# Shaping a nanobody against a NifU C-terminal domain protein

The surface covered by this nanobody was mostly helical, with a tryptophan, a tyrosine and two isoleucines lying among charged and polar side chains. It belonged to a NIF system FeS cluster assembly NifU C-terminal domain-containing protein from unclassified Enterobacteriaceae.

Target sequence: MNKKIEQNNNIQKLETQIRSYIINIINPILLKHGGSLQLKTVTIEKVALVKFVGGCQGCAMSQHTLNNWIVKELLNNFTELTNVQDITIHDINHFTYYK

Starting nanobody: DVQLVESGGGLVQAGGSLRVSCAASGRTDSLSLMGWFRQAPGKEREFVAAIILLIGDTYYADSVKGRFTISRDSAKNTVYLQMNSLKPEDTAVYYCAAVKSLGPDGRLEPEDFAYWGQGTQVTVSS

All structures and outcomes here were computed, and none was measured in an experiment. Residues are numbered sequentially along each chain, without an antibody numbering scheme.

At the start, the nanobody's CDR1 loop hydrogen-bonded to the target's Lys72, Glu73 and Asn76. CDR2 gathered around target Trp69, and CDR3 reached Ile25, Glu73, Asn76 and Asn77. A script chose the mutations, applying each set to the best design so far, here called the reference.

1. The first mutant combined I55L, Y59H, V99A and S101A. In CDR2, Ile55 had rested on target Met61 and Trp69, and Tyr59 had grazed Ile29 and Lys32. In CDR3, Val99 had lacked a steady contact, while Ser101 had touched Asn76 and hydrogen-bonded to Asn77. The mutant ranked higher and became the reference. Leu55 kept the same partners, His59 and Ala99 had none, and Ala101 lost the hydrogen bond. Nanobody Ile52 gained target Ile29, while Ser30 lost its backbone bond to Asn76. No single mutation could be credited.

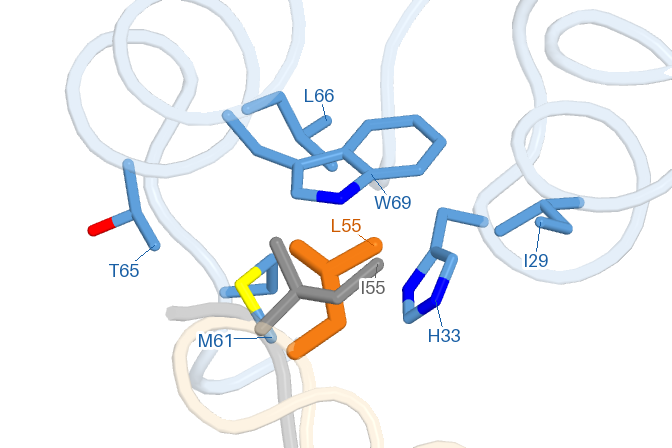
I55L near target Met61 and Trp69, with the old side chain gray, the new one orange and target residues blue. In every panel, a dashed line is a polar contact in that particular model; some don't hold up in repeat predictions, and the text doesn't count them.

2. Next came D29Y, D57N, L102N and G103V. Asp29 had made a backbone hydrogen bond with target Lys72, and Asp57 had bonded to His33. Leu102 had leaned on Ile25 and Glu73, with Gly103 brushing Tyr21 and Asn77. The set was predicted to be severely damaging. No reliable binding pose emerged, perhaps because all three loops were disturbed together.

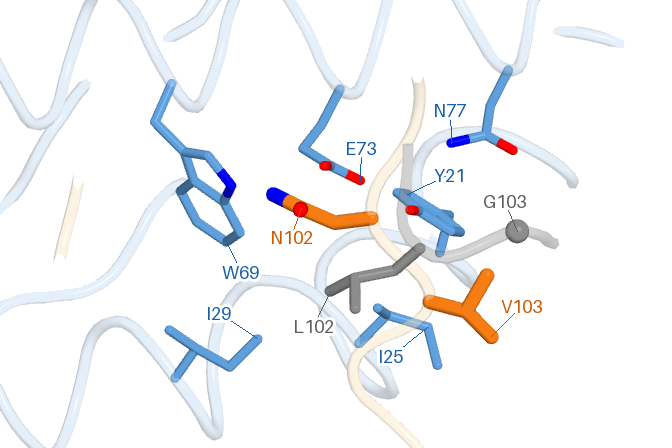
L102N and G103V overlaid on the reference pose, near target Tyr21, Ile25 and Glu73.

3. L54D changed a CDR2 leucine that had lain against target Asn68, Trp69 and Lys72. It was predicted to strengthen binding and was carried forward. Asp54 still touched Trp69 and added a salt bridge to Lys72, the likely source of the gain. Nanobody Ser32 also gained a hydrogen bond to Trp69, and Leu55 traded Met61 for His33.

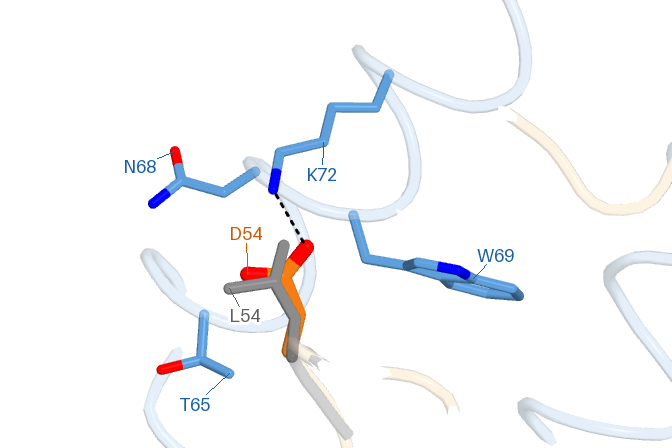
L54D beside target Asn68, Trp69 and Lys72.

4. S32Q lengthened the CDR1 serine that had hydrogen-bonded to target Trp69 and Glu73. This mutant ranked far lower. Gln32 bonded to Glu73 and touched Lys72, but the Trp69 bond vanished, as did the backbone bonds from nanobody Asp29 and Leu31 to Lys72. The longer side chain probably pushed the loop away from the helix.

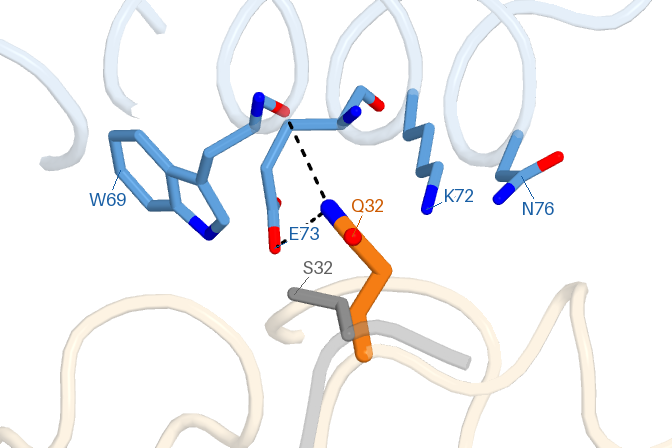
S32Q among target Trp69, Lys72 and Glu73.

5. S32I replaced the same hydrogen-bonding serine, while A101S changed an alanine that had sat against target Glu73. The pair was computed to be highly unfavorable, and the nanobody could not be placed with confidence. Isoleucine is bulkier than serine and lacks its hydroxyl, a plausible cause, although A101S may have contributed.

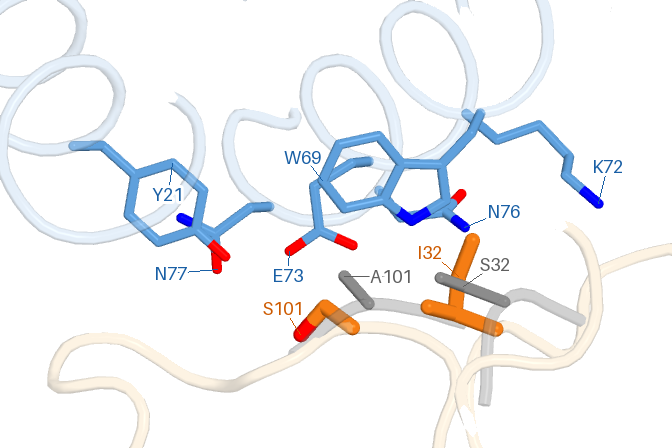
S32I and A101S with target Trp69, Glu73 and Asn77.

6. L55T, L102F, P104G and G106D came together. Leu55 had contacted target His33 and Trp69, and Leu102 had met Ile25 and Glu73. Pro104 and Gly106 had only skimmed the area around Ile25. The mutations were predicted to destabilize the complex greatly, leaving its geometry uncertain. Replacing both leucines may have spoiled the hydrophobic fit, and the proline and glycine changes could have reshaped CDR3.

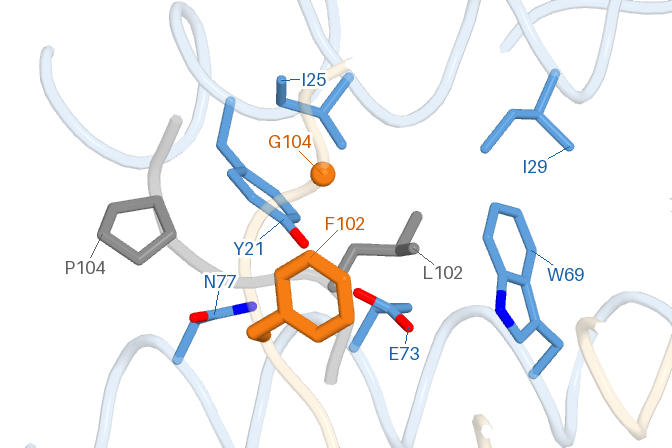
L102F and P104G laid onto the reference pose, near target Tyr21, Ile25 and Glu73.

7. This mutant carried I52V, D54R, L55H and L102T. The three original CDR2 residues had all touched target Trp69, and Leu102 had covered Ile25. It ranked far below the reference, with no trustworthy pose. Arginine at 54 would put a positive charge beside target Lys72, though repulsion was only one possible cause among four changes.

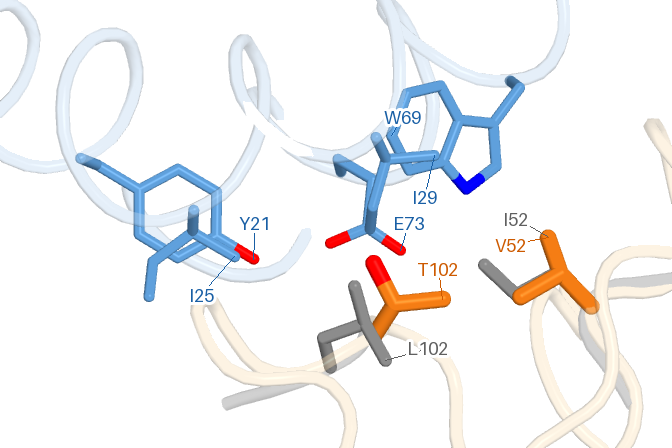
L102T and I52V superimposed on the reference pose, with target Ile25, Ile29 and Trp69.

8. L55V and D57T altered two CDR2 neighbors of target His33: the leucine had pressed against it and Trp69, and the aspartate had hydrogen-bonded to it. Binding was predicted to weaken sharply. The pose was too uncertain to read, but these short, branched replacements may have failed to reach the histidine.

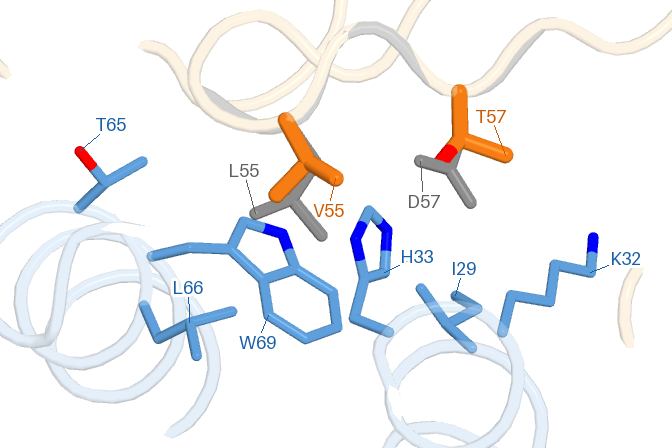
L55V and D57T placed on the reference pose, near target His33 and Trp69.

9. L102K put a charge on the CDR3 position that had nestled against target Ile25 and Glu73. The change was computed to be strongly unfavorable. Lys102 nevertheless touched Ile25 and Ile29 and made backbone hydrogen bonds with Tyr21 and Glu73. These contacts probably could not repay the cost of drawing a charged group out of water beside two isoleucines.

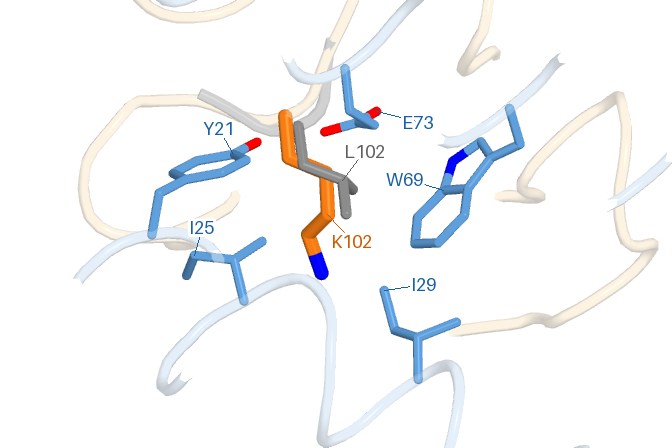
L102K beside target Tyr21, Ile25, Ile29 and Glu73.

10. S32N was paired with G103F. Ser32 had bonded to target Trp69 and Glu73, while Gly103 had lightly touched Tyr21 and Asn77. The mutant ranked much lower and had no dependable pose. Even asparagine may have been too large for position 32, though the added phenyl ring could also have interfered.

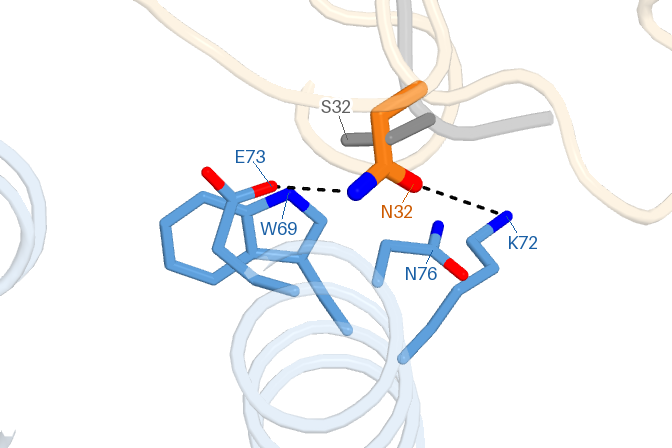
S32N near target Trp69, Lys72 and Glu73.

11. D54E extended the acid that had paired with target Lys72, alongside G103S, L108F and A114D in CDR3. Gly103 had made only glancing contact, and Leu108 and Ala114 nothing steady. The set was predicted to be tolerated, ranking about level, so the reference stayed. Glu54 kept the salt bridge and the Trp69 contact, suggesting that charge mattered more than exact length. The three new CDR3 residues made little or no contact.

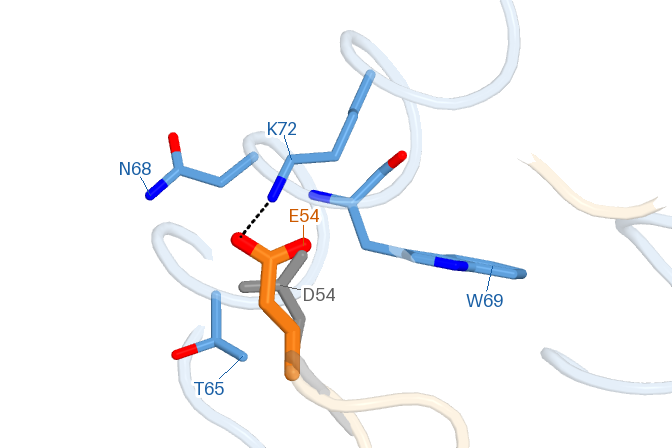
D54E next to target Trp69 and Lys72.

12. D29E, I52L, D54S and L55I changed a backbone partner of target Lys72 and the three CDR2 residues around Trp69. Together they were predicted to weaken binding substantially. Glu29 and Leu52 kept their predecessors' contacts, and Ile55 exchanged His33 for Met61. Ser54 touched Trp69 but could not form the salt bridge, and nanobody Ser32 lost its bond to Trp69. Those two polar losses were plausible contributors.

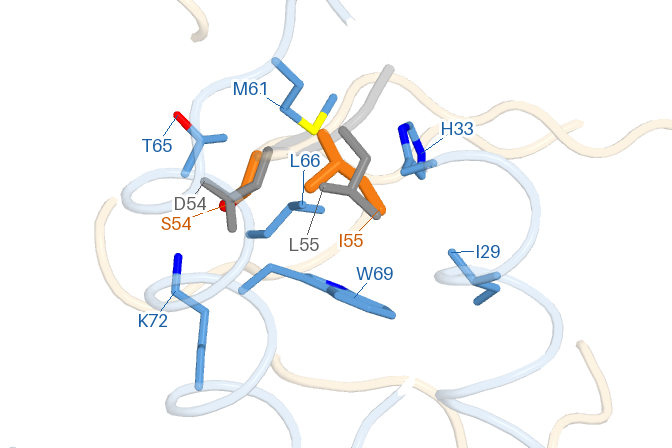
L55I and D54S with target His33, Met61, Trp69 and Lys72.

13. I52V removed one carbon from the CDR2 side chain that had spanned target Ile29 and Trp69. The mutant ranked lower. Val52 held Trp69 but no longer reached Ile29, and nanobody Leu55 shifted from His33 to Met61. Isoleucine's extra length apparently helped fill this hydrophobic space.

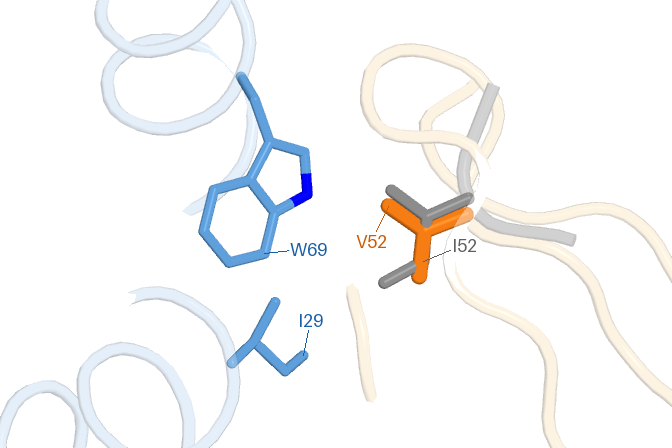
I52V beside target Ile29 and Trp69.

14. D54Y and D105E replaced two aspartates, the first paired with target Lys72 and the second just grazing Ile25. The prediction was of heavy damage, with no well-defined pose. Loss of the salt bridge seemed a likelier cause than the conservative change at 105, but neither was tested alone.

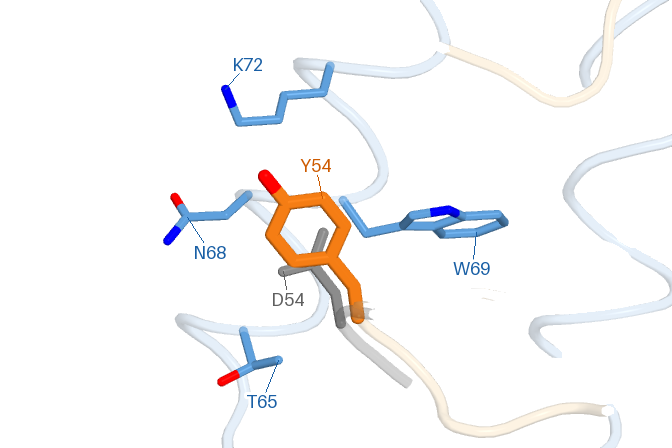
D54Y near target Asn68, Trp69 and Lys72.

15. D29F, I52K, G103S and G106E followed. Asp29 had bonded through the backbone to target Lys72, Ile52 had rested on Ile29 and Trp69, and both glycines had been marginal contacts. The combination was predicted to destabilize the complex markedly, and no convincing pose was found. A lysine in the hydrophobic site of Ile52 was a reasonable suspect.

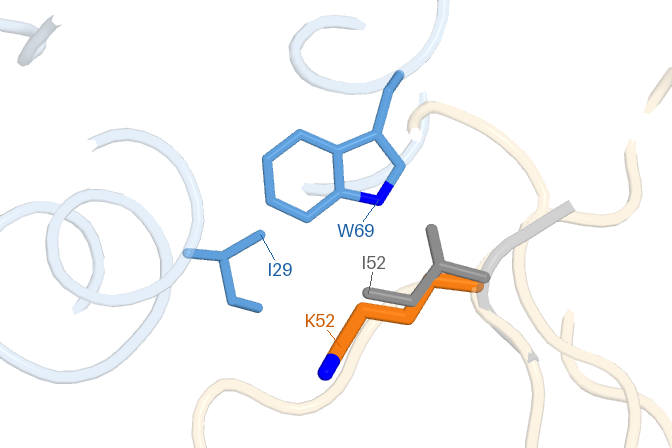
I52K overlaid on the reference pose, with target Ile29 and Trp69.

16. G103S appeared again, now with E109G. Gly103 had brushed target Tyr21 and Asn77, and Glu109 had made no lasting contact. The pair was computed to be favorable, and both joined the reference. Ser103 only skimmed Tyr21 and Ile25, and Gly109 had no steady partner. However, nanobody Pro104 settled onto Tyr21 and Asn77, and Leu55 regained Met61. The benefit may have come indirectly through loop shape, from either mutation or both.

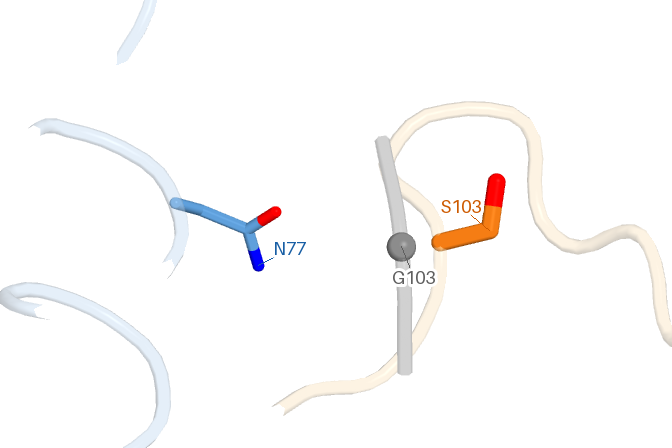
G103S near target Asn77.

17. H59Y restored the original tyrosine at a CDR2 position where histidine had made no steady contact. It ranked far lower than the new reference, and its placement on the target was unreliable. The contacts did not explain the drop.

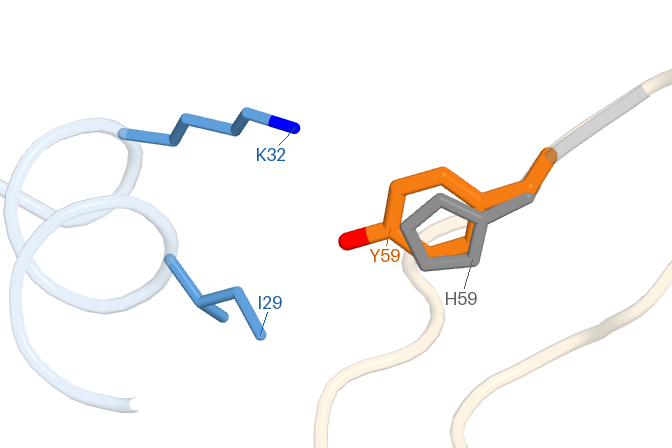
H59Y laid onto the reference pose, near target Ile29 and Lys32.

18. A101V and L102I changed adjacent CDR3 residues that had both touched target Glu73. Leu102 had also covered Ile25 and made backbone hydrogen bonds with Tyr21, Glu73 and Asn77. Predicted binding weakened greatly. Val101 moved to Asn76 and Asn77, while Ile102 and Pro104 both lost Asn77. Two side chains branching close to the backbone may have distorted the loop's fit.

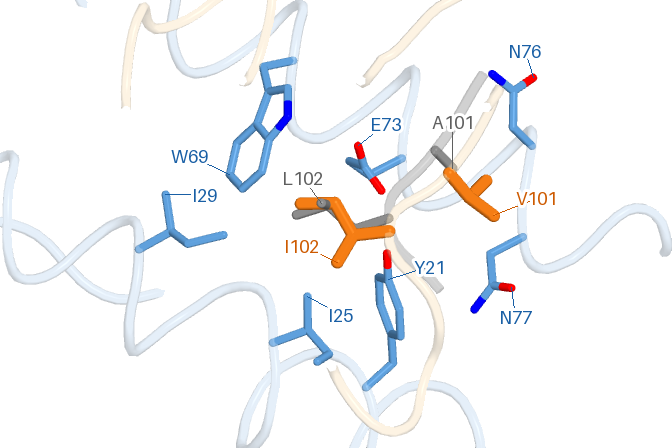
L102I and A101V among target Ile25, Glu73, Asn76 and Asn77.

19. H59Y was combined with D105R. His59 had lacked a regular partner, and Asp105 had scarcely reached target Ile25. The mutant ranked about the same, and the reference was retained. Tyr59 grazed Ile29 and Lys32, and Arg105 made no steady contact. D105R seemed to offset the penalty seen for H59Y alone, for reasons the contacts did not reveal.

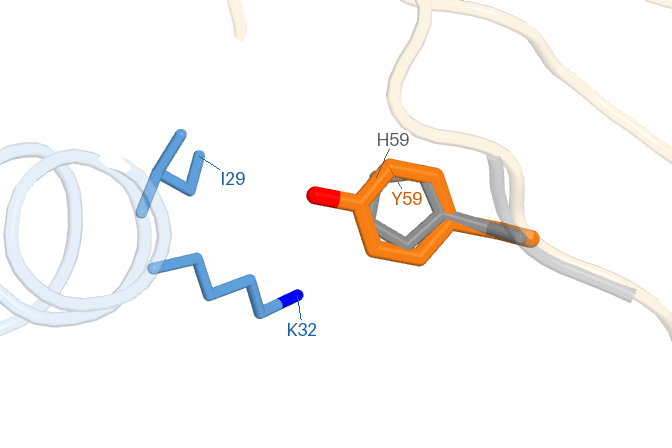
H59Y with target Ile29 and Lys32.

The best design was mutant 16, which carried L54D, I55L, Y59H, V99A, S101A, G103S and E109G. It ranked far higher than the starting nanobody, and its interface was predicted with moderate confidence.

Final nanobody: DVQLVESGGGLVQAGGSLRVSCAASGRTDSLSLMGWFRQAPGKEREFVAAIILDLGDTHYADSVKGRFTISRDSAKNTVYLQMNSLKPEDTAVYYCAAAKALSPDGRLGPEDFAYWGQGTQVTVSS

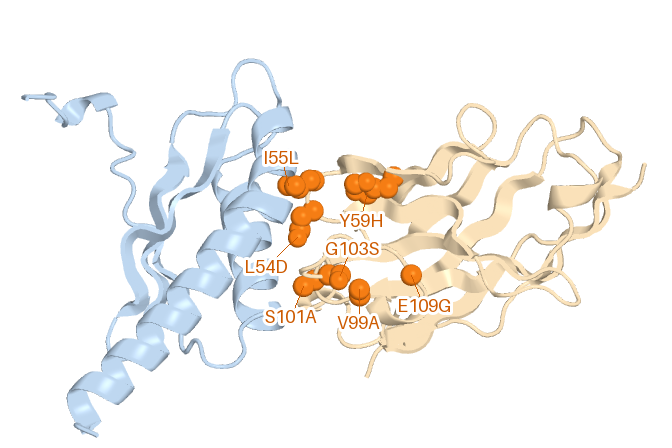
The final complex, with the target pale blue, the nanobody pale orange and side chains that differ from the start as orange spheres.

Against this target, the predictions favored an acid at nanobody position 54, paired with target Lys72. Aspartate gave the only gain traced to a single mutation, and glutamate was tolerated in combination. Around it they favored aliphatic side chains on target Trp69, with Ile52 long enough to reach Ile29 and Leu55 extending to His33 and Met61. Asp57 supplied a hydrogen bond to His33, though it was never changed alone.

In CDR1, the preference was for a small serine at 32, bonding to target Trp69 and Glu73 while the nearby backbone held Lys72. In CDR3, it was for Ala101 against target Glu73, Leu102 against Ile25 with its backbone bonds intact, and Pro104 against Tyr21 and Asn77. The predictions argued against enlarging Ser32, shortening Ile52, putting lysine at 102 or reverting His59 on its own. With less certainty, because other mutations came along, they also disfavored losing the negative charge at 54 and placing beta-branched residues at 101 and 102.